The target is a DUF5615 family PIN-like protein from Bacteroidota, and the sequence used here may be one domain of it. The binder is a minibinder, a small helical protein of 70 residues.

Target sequence: MKVVVDMCQSPLIADGLRTAGHDATHWPIIGPSNALDEEIARWAVEHDAVVPTHDLDFGDLLAASRAKGPSVIIVREEDTMPERVPGPVLQVLAQFNADLATGSLISMTSQSARVRKLPMH

Starting design: NPELIEELRIFAIKAFSKLFDKYGDEFSMDELIDLVYEEVQSEPEFKGFTKEEIKEYFGEDFKDFWDFFN

Backbone model:
């Protein structure tokens, strides 16, 4: 699956996803390190890429814009060590592949995952 | 003015998200909405909107966000 990892996250996350066979790219390879979330989101829609993140910034963008994409994975776990973060993202990519392909927001904690088909509301 | 209401919605949803991220473990949804209202009142272009209007126009947006992420 095509994945874009924003500049605020470690490139090791993109590396881990690539090692598992996904087309994952760290955003600074694509565009400027000071890009707005809207720019990253537009690129992701244009390239059918999924956006994994640790915070709500892309979630609030989807909610505010009522957009049908990109698909976003929000990892709400306490352990954000870069070598451990690819695991939960890989689990979501495997389990929710069809939902991610059709525009979904996924929130994952250590205990559960929640899925919402886009657009929100 | 539909354009102004949509600008307010974007502002209010983004404000709610930031407040939820920072205070979501400490405050109720209604308390976060109260804080969003204070931020709306601090903006000259939005100052004329009441808390009741904010809740009427965007309450479902806030609840949808809250229910999904909480």
């Amino acid at each position: 699956m095509k994945v874009v990892v924003d500049m605020c996250q470690s490139p090791l996350i993109a590396d881990g996803l690539r090692t598992a066979g996904h087309d994952a790219t760290h955003w600074p390879i694509i565009g400027p390190s000071n890009a707005l979330d809207e720019e990253i989101a537009r690129w992701a829609v244009e390239h059918d890429a999924v956006v994994p993140t640790h915070d709500l910034d892309f979630g609030d963008l989807l909610a505010a814009s009522r957009a049908k994409g990109p698909s976003v994975i929000i990892v709400r776990e306490e352990d954000t060590m870069p070598e451990r973060v690819p695991g939960p993202v890989l689990q979501v990519l495997a389990q929710f592949n069809a939902d991610l392909a059709t525009g979904s927001l996924i929130s994952m904690t250590s205990q559960s995952a929640r899925v919402r088909k886009l657009p929100m509301h | 003015n539909p354009e102004l209401i949509e600008e307010l919605r974007i502002f209010a949803i983004k404000a709610f998200s930031k407040l939820f991220d920072k205070y979501g473990d400490e405050f109720s949804m209604d308390e976060l909405i109260d804080l969003v209202y204070e931020e709306v009142q601090s903006e000259p272009e939005f100052k004329g909107f009441t808390k009741e209007e904010i809740k009427e126009y965007f309450g479902e947006d806030f609840k949808d966000f809250w229910d999904f992420f909480n």

The site on the target brings together three kinds of surface. One helix offers Leu56, Gly59, Asp60, Ala63 and Ala64, which are mostly small or greasy with a single acid among them. Neighbouring strands add Ile74, Arg76, Leu105, Ser107, Arg114, Val115 and Arg116, so greasy side chains alternate with positive charge. Loops contribute Arg66, Met120 and His121. A binder here has to satisfy both the greasy patches and the charges around them.

Structures and outcomes alike are computed, not measured, so experiments could show binding effects that differ from those described here. Each candidate below starts from the working design, the best one so far, and is compared with it.

## Candidate 1: D61V

The swap is at Asp61 on the binder's third helix. The starting design has no dependable predicted placement on the target, so what Asp61 touches cannot be said.

With valine there, the candidate is predicted to bind better, and V61 is carried forward. Val61 now rests against the target's His121. A likely reason is that a small greasy side chain suits this contact better than a charged one.

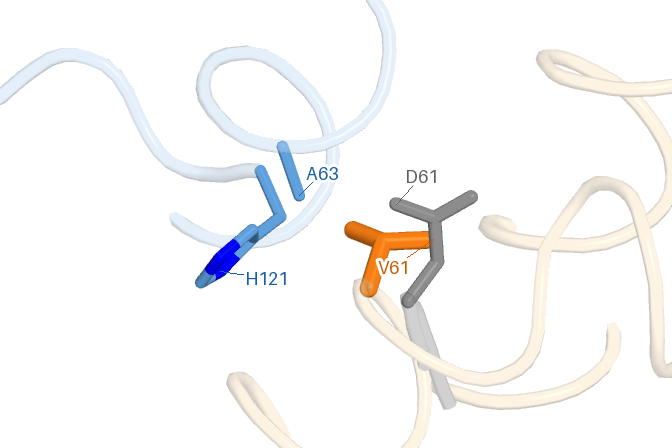
Close-up of D61V with the target's Ala63 and His121; the old side chain is gray, the new one orange and the target's residues blue. Dashes in these pictures mark polar contacts in a single prediction; the text goes by what most predictions agree on, which may be fewer bonds.

## Candidate 2: E6H, R9V and D64S

These swaps change three charged binder residues. Glu6, on helix 1, forms a salt bridge with the target's Arg66. Arg9, one turn along, uses its side chain to hydrogen-bond the backbone of the target's Ala63, Ala64 and His121, although it also lies near the like-charged Arg66. Asp64, on helix 3, pairs with the target's Arg116 and both packs against and hydrogen-bonds His121.

Together the swaps are predicted to be severely damaging, and the working design stays as it is. The new side chains have no reliable modelled contacts. Losing charged partners for Arg66 and Arg116 probably hurts, but the three effects cannot be separated.

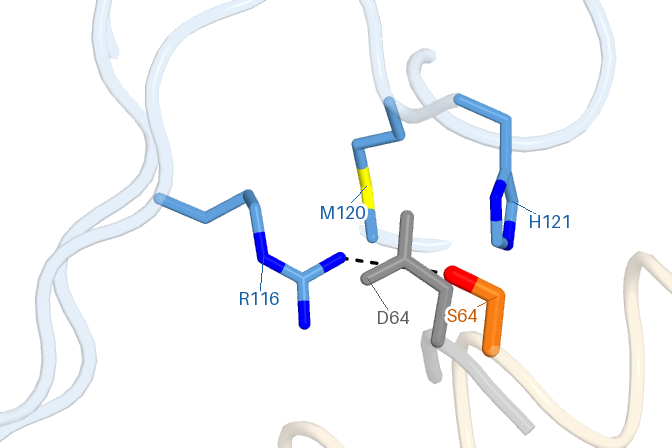
Close-up of D64S with the target's Arg116, Met120 and His121.

## Candidate 3: V61D and F65L

V61D restores the original aspartate in place of the valine that rests on the target's His121. F65L trims a binder phenylalanine, one helical turn further on, that packs against the target's Leu56 and Asp60.

The pair is predicted to diminish binding, so Val61 and Phe65 both stay. No trustworthy contacts emerge for either replacement. The return of a charge at 61 fits the gain seen when it was removed, though the leucine may share the blame.

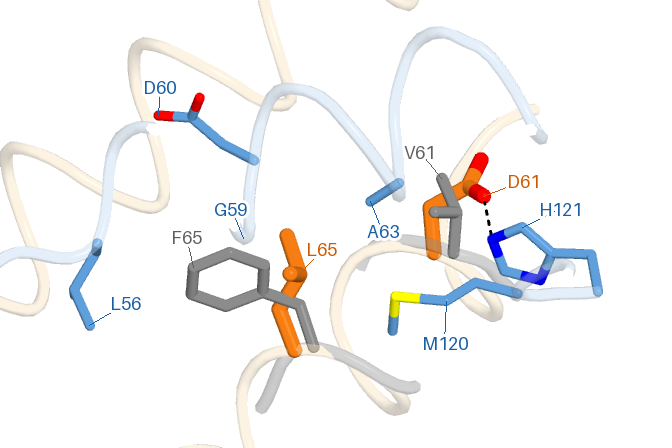
Close-up of V61D and F65L with the target's Leu56, Gly59, Asp60, Ala63, Met120 and His121.

## Candidate 4: S17T and F65W

Ser17, on the binder's first helix, hydrogen-bonds the target's Asp60 and packs against it. Phe65 reaches the same aspartate from helix 3 and also covers the target's Leu56. One swap adds a methyl group, and the other a larger aromatic ring.

Binding is predicted to be worse with both in place, and neither is kept. The model does not settle on contacts for the new residues. Extra bulk around Asp60 may be poorly accommodated, but this pair does not show which swap matters.

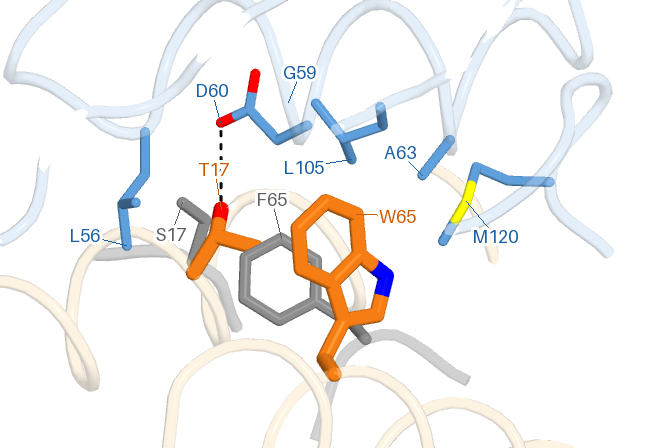
Close-up of S17T and F65W with the target's Leu56, Gly59, Asp60, Ala63, Leu105 and Met120.

## Candidate 5: S17T

Here the threonine swap is tried alone, with Phe65 intact. Ser17's role is the same: a hydrogen bond to the target's Asp60, with close packing beside it.

Even by itself, the swap is predicted to be damaging, and serine is retained. Thr17 keeps both the hydrogen bond and the packing. What disappears is around it: the binder's Ile13 and Phe65 no longer pack on Asp60, and Lys14 loses its salt bridge to it. The added methyl group may be enough to disturb these neighbours.

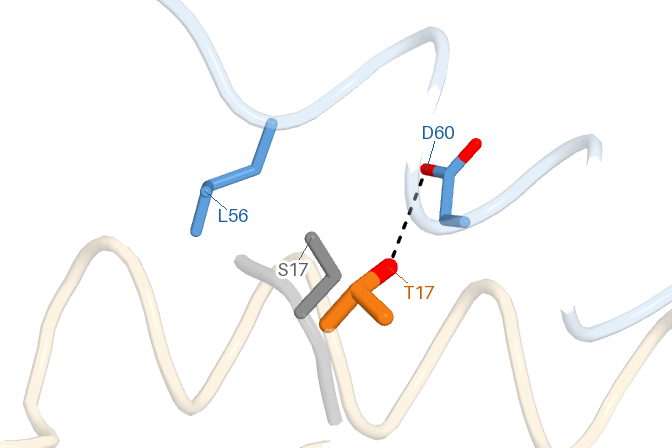
Close-up of S17T with the target's Leu56 and Asp60.

## Candidate 6: D64N and F69Q

Asp64 holds the target's Arg116 by charge and also engages Met120 and His121. Phe69, near the end of helix 3, packs against the target's Leu56, Ile74, Arg76, Leu105 and Ser107, while its backbone hydrogen-bonds Arg76. D64N removes a charge, and F69Q replaces an aromatic ring with a polar chain.

This candidate is predicted to bind far worse, and both original residues remain. Neither new side chain has a dependable placement. Asparagine cannot form the salt bridge and glutamine is a poor match for a greasy patch, so either loss, or both, could contribute.

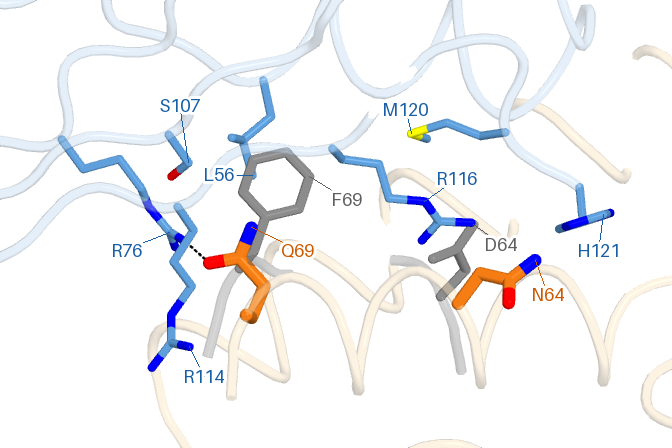
Close-up of D64N and F69Q with the target's Leu56, Arg76, Ser107, Arg114, Arg116, Met120 and His121.

## Candidate 7: F69T

This single swap returns to Phe69, the ring set among the target's Leu56, Ile74, Arg76, Leu105 and Ser107. Threonine is much smaller and partly polar.

The change is predicted to diminish binding, so the phenylalanine stays. No contacts can be assigned to Thr69 with confidence. With nothing else altered, the result points to the lost aromatic bulk as the likely cause.

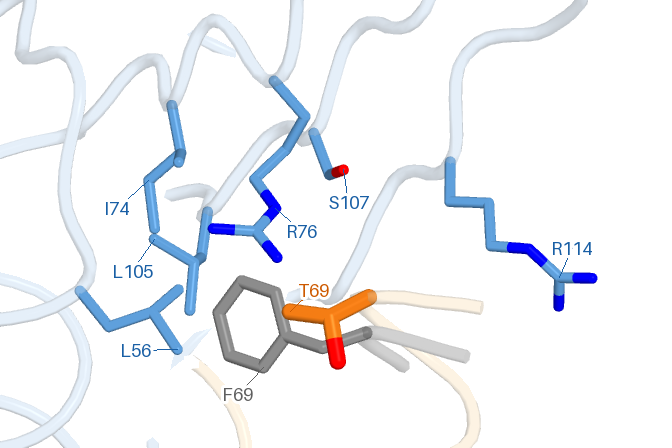
Close-up of F69T with the target's Leu56, Ile74, Arg76, Leu105, Ser107 and Arg114.

## Candidate 8: E6D, F20E and E60R

E6D keeps the negative charge that pairs with the target's Arg66 but shortens the side chain. F20E puts an acid where a helix 1 phenylalanine packs on the target's Leu56. E60R reverses the charge of a helix 3 residue that lies against the target's His121.

The trio is predicted to be severely damaging, and none of it is carried forward. The interface is no longer modelled with confidence. A charge facing Leu56 is one plausible problem, but the swaps are not tested apart.

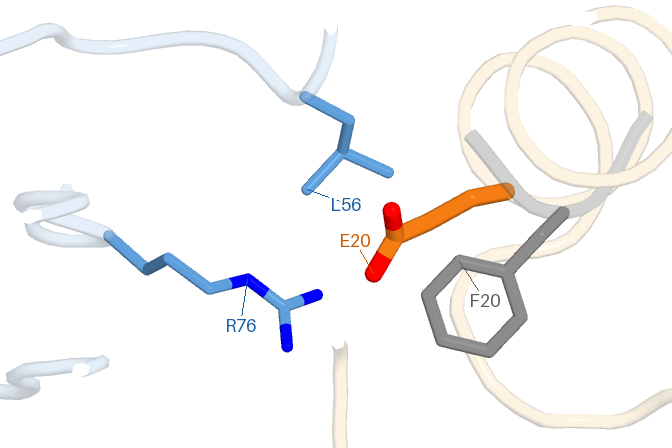
Close-up of F20E, laid onto the earlier design's pose, with the target's Leu56 and Arg76.

## Candidate 9: D64Y

Asp64 is now changed alone. It forms the salt bridge with the target's Arg116, packs on Met120 and His121, and hydrogen-bonds both the side chain and the backbone of His121. Tyrosine is larger, aromatic and uncharged.

Binding is predicted to be worse, and the aspartate is kept. Tyr64 has no reliable contacts in the model. The likely reason is that tyrosine cannot replace the negative charge facing Arg116, and its size may add to the difficulty.

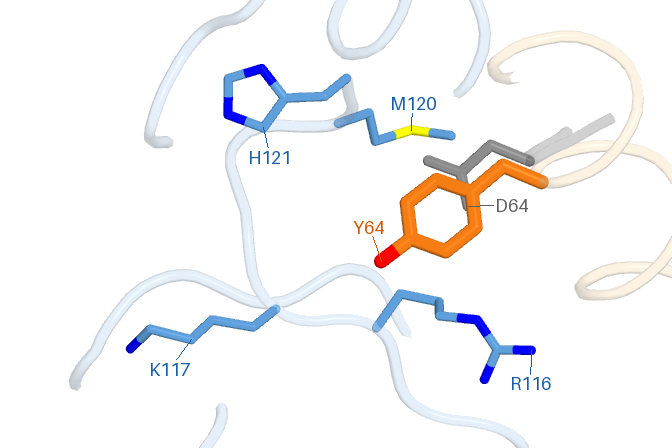
Close-up of D64Y with the target's Arg116, Lys117, Met120 and His121.

## Candidate 10: F65S and F68E

Both swaps replace helix 3 phenylalanines with polar residues. Phe65 covers the target's Leu56 and Asp60. Phe68 packs across the strand residues Leu105, Ile106, Ser107, Arg114, Val115 and Arg116, and its backbone hydrogen-bonds Arg114.

Together they are predicted to diminish binding greatly, and the working design is unchanged. The new residues cannot be placed dependably. Greasy contact is lost at two points, and glutamate's attraction to the nearby arginines evidently does not compensate for the combined change.

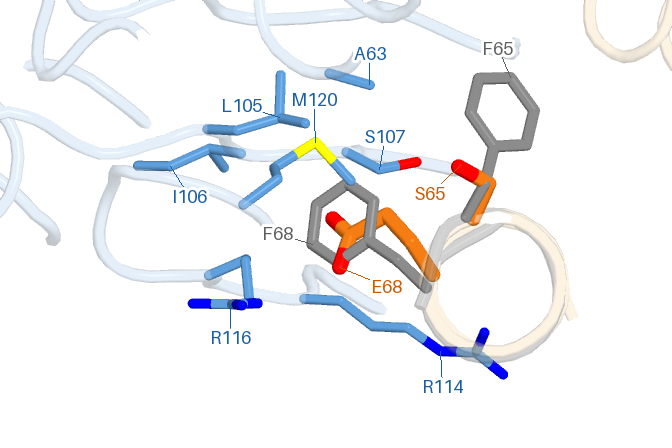
Close-up of F65S and F68E, laid onto the earlier design's pose, with the target's Ala63, Leu105, Ile106, Ser107, Arg114, Arg116 and Met120.

## Candidate 11: R9Y and I10L

Arg9 reaches the backbone of the target's Ala63, Ala64 and His121 with its side chain and packs on Arg66. Its neighbour Ile10 makes only a marginal contact with Ala64. The swaps give an aromatic ring at 9 and a similar greasy residue at 10.

The candidate is predicted to bind worse, so Arg9 and Ile10 stay. Neither replacement has a clear modelled role. Loss of arginine's several hydrogen bonds is the more obvious cost, although I10L is not excluded as a contributor.

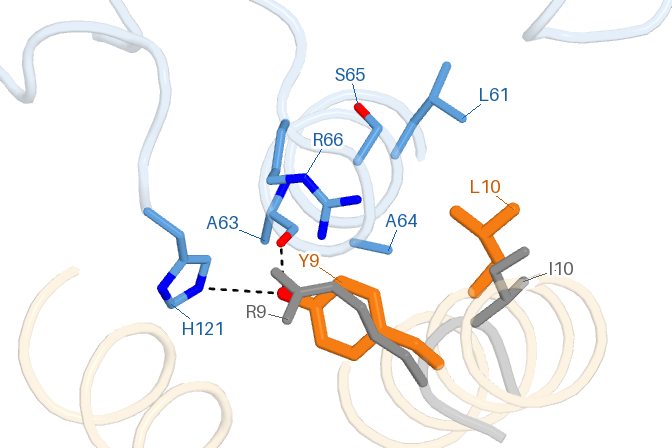
Close-up of R9Y and I10L with the target's Leu61, Ala63, Ala64, Ser65, Arg66 and His121.

## Candidate 12: R9S, E60N and F68H

R9S shortens the side chain that hydrogen-bonds the target's helix end and His121 backbone. E60N neutralises a residue resting on His121. F68H puts a more polar ring over the strand patch from Leu105 to Arg116.

The combination is predicted to be severely damaging, and all three swaps are dropped. No dependable contacts replace the old ones. Serine is too short to stand in for arginine's reach, and histidine is less greasy than phenylalanine, but their shares of the loss are unknown.

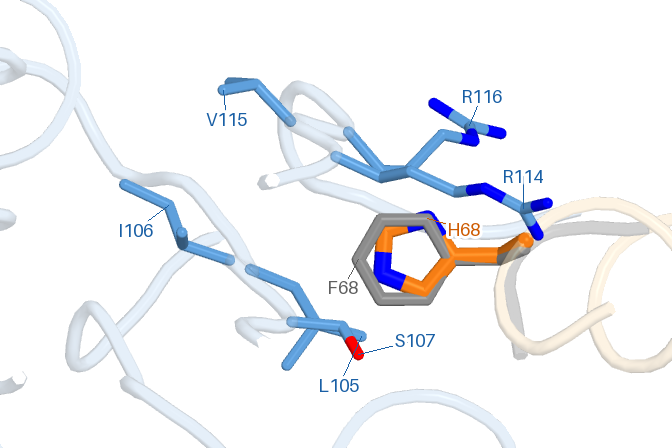
Close-up of F68H, laid onto the earlier design's pose, with the target's Leu105, Ile106, Ser107, Arg114, Val115 and Arg116.

## Candidate 13: R9Q and D67W

R9Q keeps a polar side chain at position 9 but removes its charge and some length. Asp67, on helix 3, hydrogen-bonds the target's Arg114 through its own backbone, so D67W changes a side chain that is not itself making that bond.

Binding is predicted to be far worse, and the working design keeps Arg9 and Asp67. The model offers no trustworthy contacts for either newcomer. Trp67 may be too bulky beside the interface, while Gln9 may not replace arginine's bonds; the pair leaves this open.

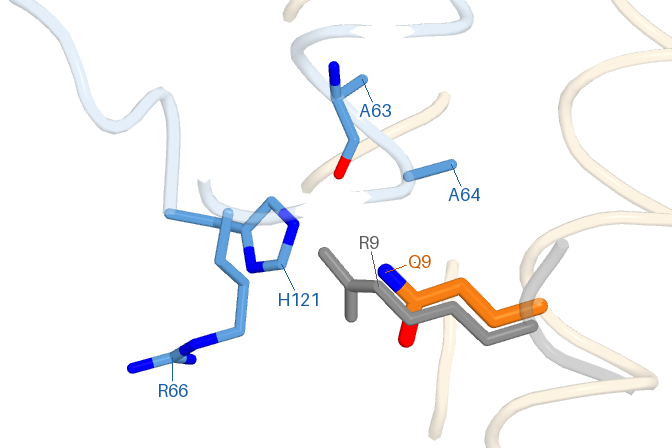
Close-up of R9Q with the target's Ala63, Ala64, Arg66 and His121.

## Candidate 14: R9Y, S17D and E60M

Tyrosine is tried again in place of Arg9 and its backbone-directed hydrogen bonds. S17D puts an acid where serine hydrogen-bonds the target's Asp60. E60M gives a greasy side chain to the position against the target's His121.

The three together are predicted to diminish binding greatly, and none is retained. The new contacts are not resolved with confidence. Asp17 would bring one negative charge close to another at Asp60, a plausible penalty, but it is not isolated here.

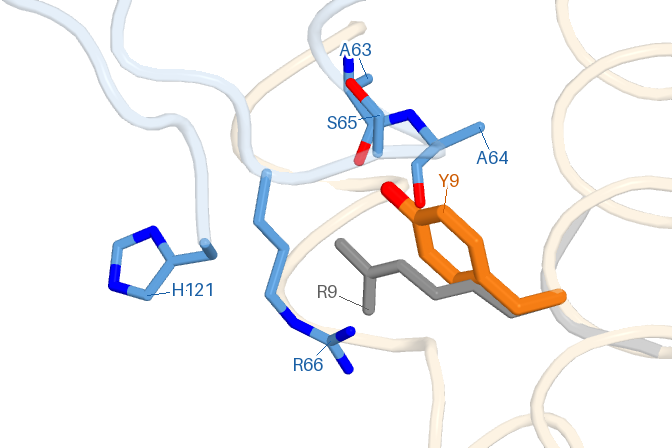
Close-up of R9Y, laid onto the earlier design's pose, with the target's Ala63, Ala64, Ser65, Arg66 and His121.

## Candidate 15: M29F and F68L

Met29, on helix 2, has no steady contact with the target. Phe68 covers the target's Leu105, Ile106, Ser107, Arg114, Val115 and Arg116, with a backbone hydrogen bond to Arg114. Leucine there is smaller but still greasy.

This pair is predicted to be strongly advantageous, and both F29 and L68 join the working design. Leu68 keeps the strand contacts except Ile106, and its backbone now bonds Ser107. Val61 gains Met120, while Arg9 loses its bond to His121, Lys14 its salt bridge to Asp60, and Glu60 most of its contact. A more compact greasy residue may suit the strands better, but Phe29 still touches nothing steadily and its share is unclear.

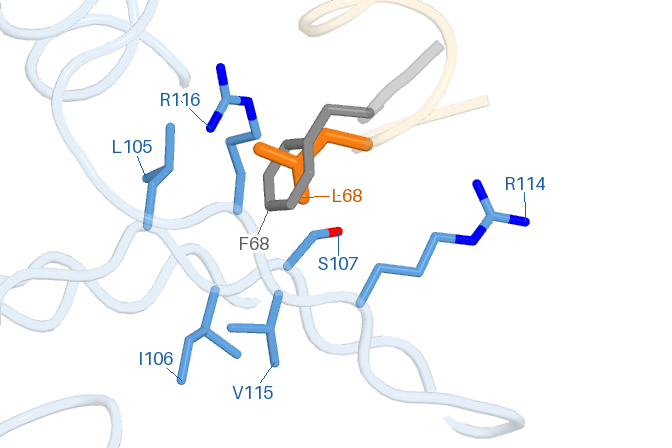
Close-up of F68L with the target's Leu105, Ile106, Ser107, Arg114, Val115 and Arg116.

## Candidate 16: F20M, E52K and E60G

Phe20 packs on the target's Leu56. Glu52, on helix 3, has no steady target contact, and Glu60 now only grazes His121. The swaps bring a flexible greasy chain, a reversed charge and the loss of a side chain.

The set is predicted to boost binding, and all three swaps are carried forward. Met20 and Gly60 make only marginal contacts, and Lys52 makes none that lasts. Elsewhere, Arg9 regains its bond to the His121 backbone, and Asp64 regains its own bond there along with packing on Met120; Phe65 lets go of Leu56. The direct contacts of the swapped residues do not explain the gain.

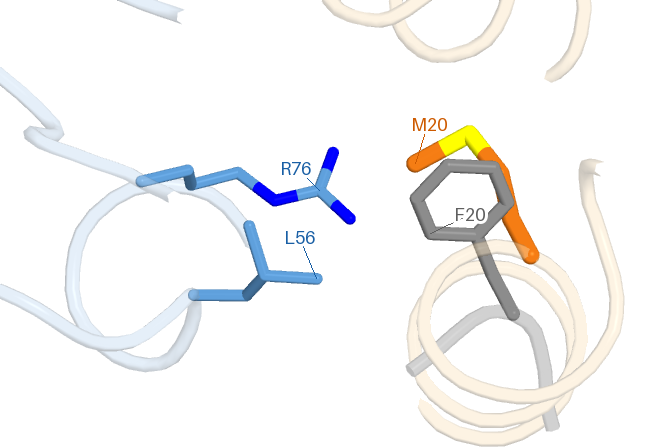
Close-up of F20M with the target's Leu56 and Arg76.

## Candidate 17: F65Q

In the current working design, Phe65 packs on the target's Gly59, Asp60, Ala63 and Met120. Glutamine is similar in reach but polar, and it has no ring.

The swap is predicted to be tolerated, with binding about the same, and the working design keeps phenylalanine. Gln65 only brushes Asp60 and Met120, and Leu68 gives up its contact with Val115. Why so much lost packing costs so little is not clear from the contacts; this phenylalanine may simply contribute less than its neighbours.

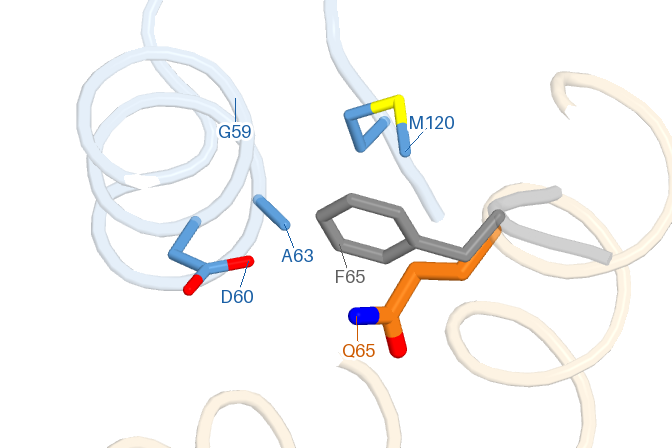
Close-up of F65Q with the target's Gly59, Asp60, Ala63 and Met120.

## The final design

The best design overall is the one set by candidate 16. It carries D61V, M29F, F68L, F20M, E52K and E60G, is predicted to bind far better than the starting design, and has a confidently modelled interface.

Final design: NPELIEELRIFAIKAFSKLMDKYGDEFSFDELIDLVYEEVQSEPEFKGFTKKEIKEYFGGVFKDFWDLFN

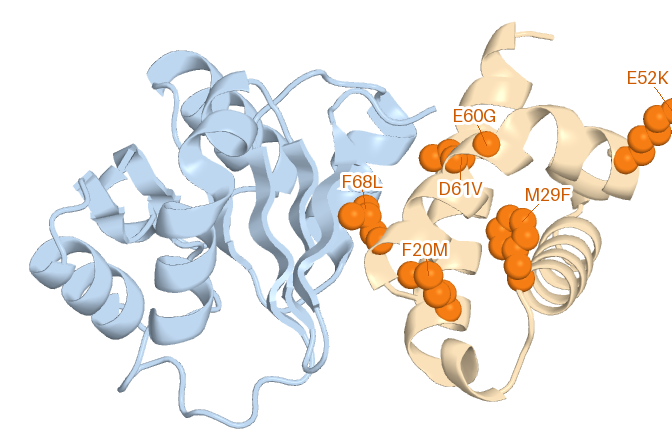
The whole final complex, with the target pale blue, the binder pale orange and the side chains that differ from the start shown as orange spheres.

## What this target wants from a binder

The predictions favor a greasy core on helix 3. Position 69 wants a large aromatic: phenylalanine sits among the target's Leu56, Ile74, Arg76 and Ser107, and threonine alone is predicted to weaken binding. Position 68 appears to want a compact greasy residue over the strands. Leucine arrives with a large predicted gain, while glutamate and histidine appear only in poor combinations. Position 61 favors valine near Met120 and His121 over aspartate.

Charge matters around that core. Asp64 is well matched to the target's Arg116 and His121, and its replacement by tyrosine alone is predicted to be damaging. Glu6 opposite Arg66 and Arg9 over the backbone of Ala63, Ala64 and His121 also look worth keeping. Every change at either site accompanies a predicted loss, but always alongside other swaps. Asp21, never varied, pairs with Arg76 in the final model.

Near the target's Asp60, position 17 favors a small hydrogen-bonding residue; even threonine is predicted to be worse than serine. An acid there is best avoided on charge grounds, though it was tried only in company. Position 65 is more forgiving, since glutamine is tolerated in the final setting. Positions 20 and 60 accept methionine and glycine within a favorable set, but neither swap can claim the credit.

The broad advice is to keep the greasy contacts on helix 3, match the target's arginines with acids, and avoid added bulk beside Asp60.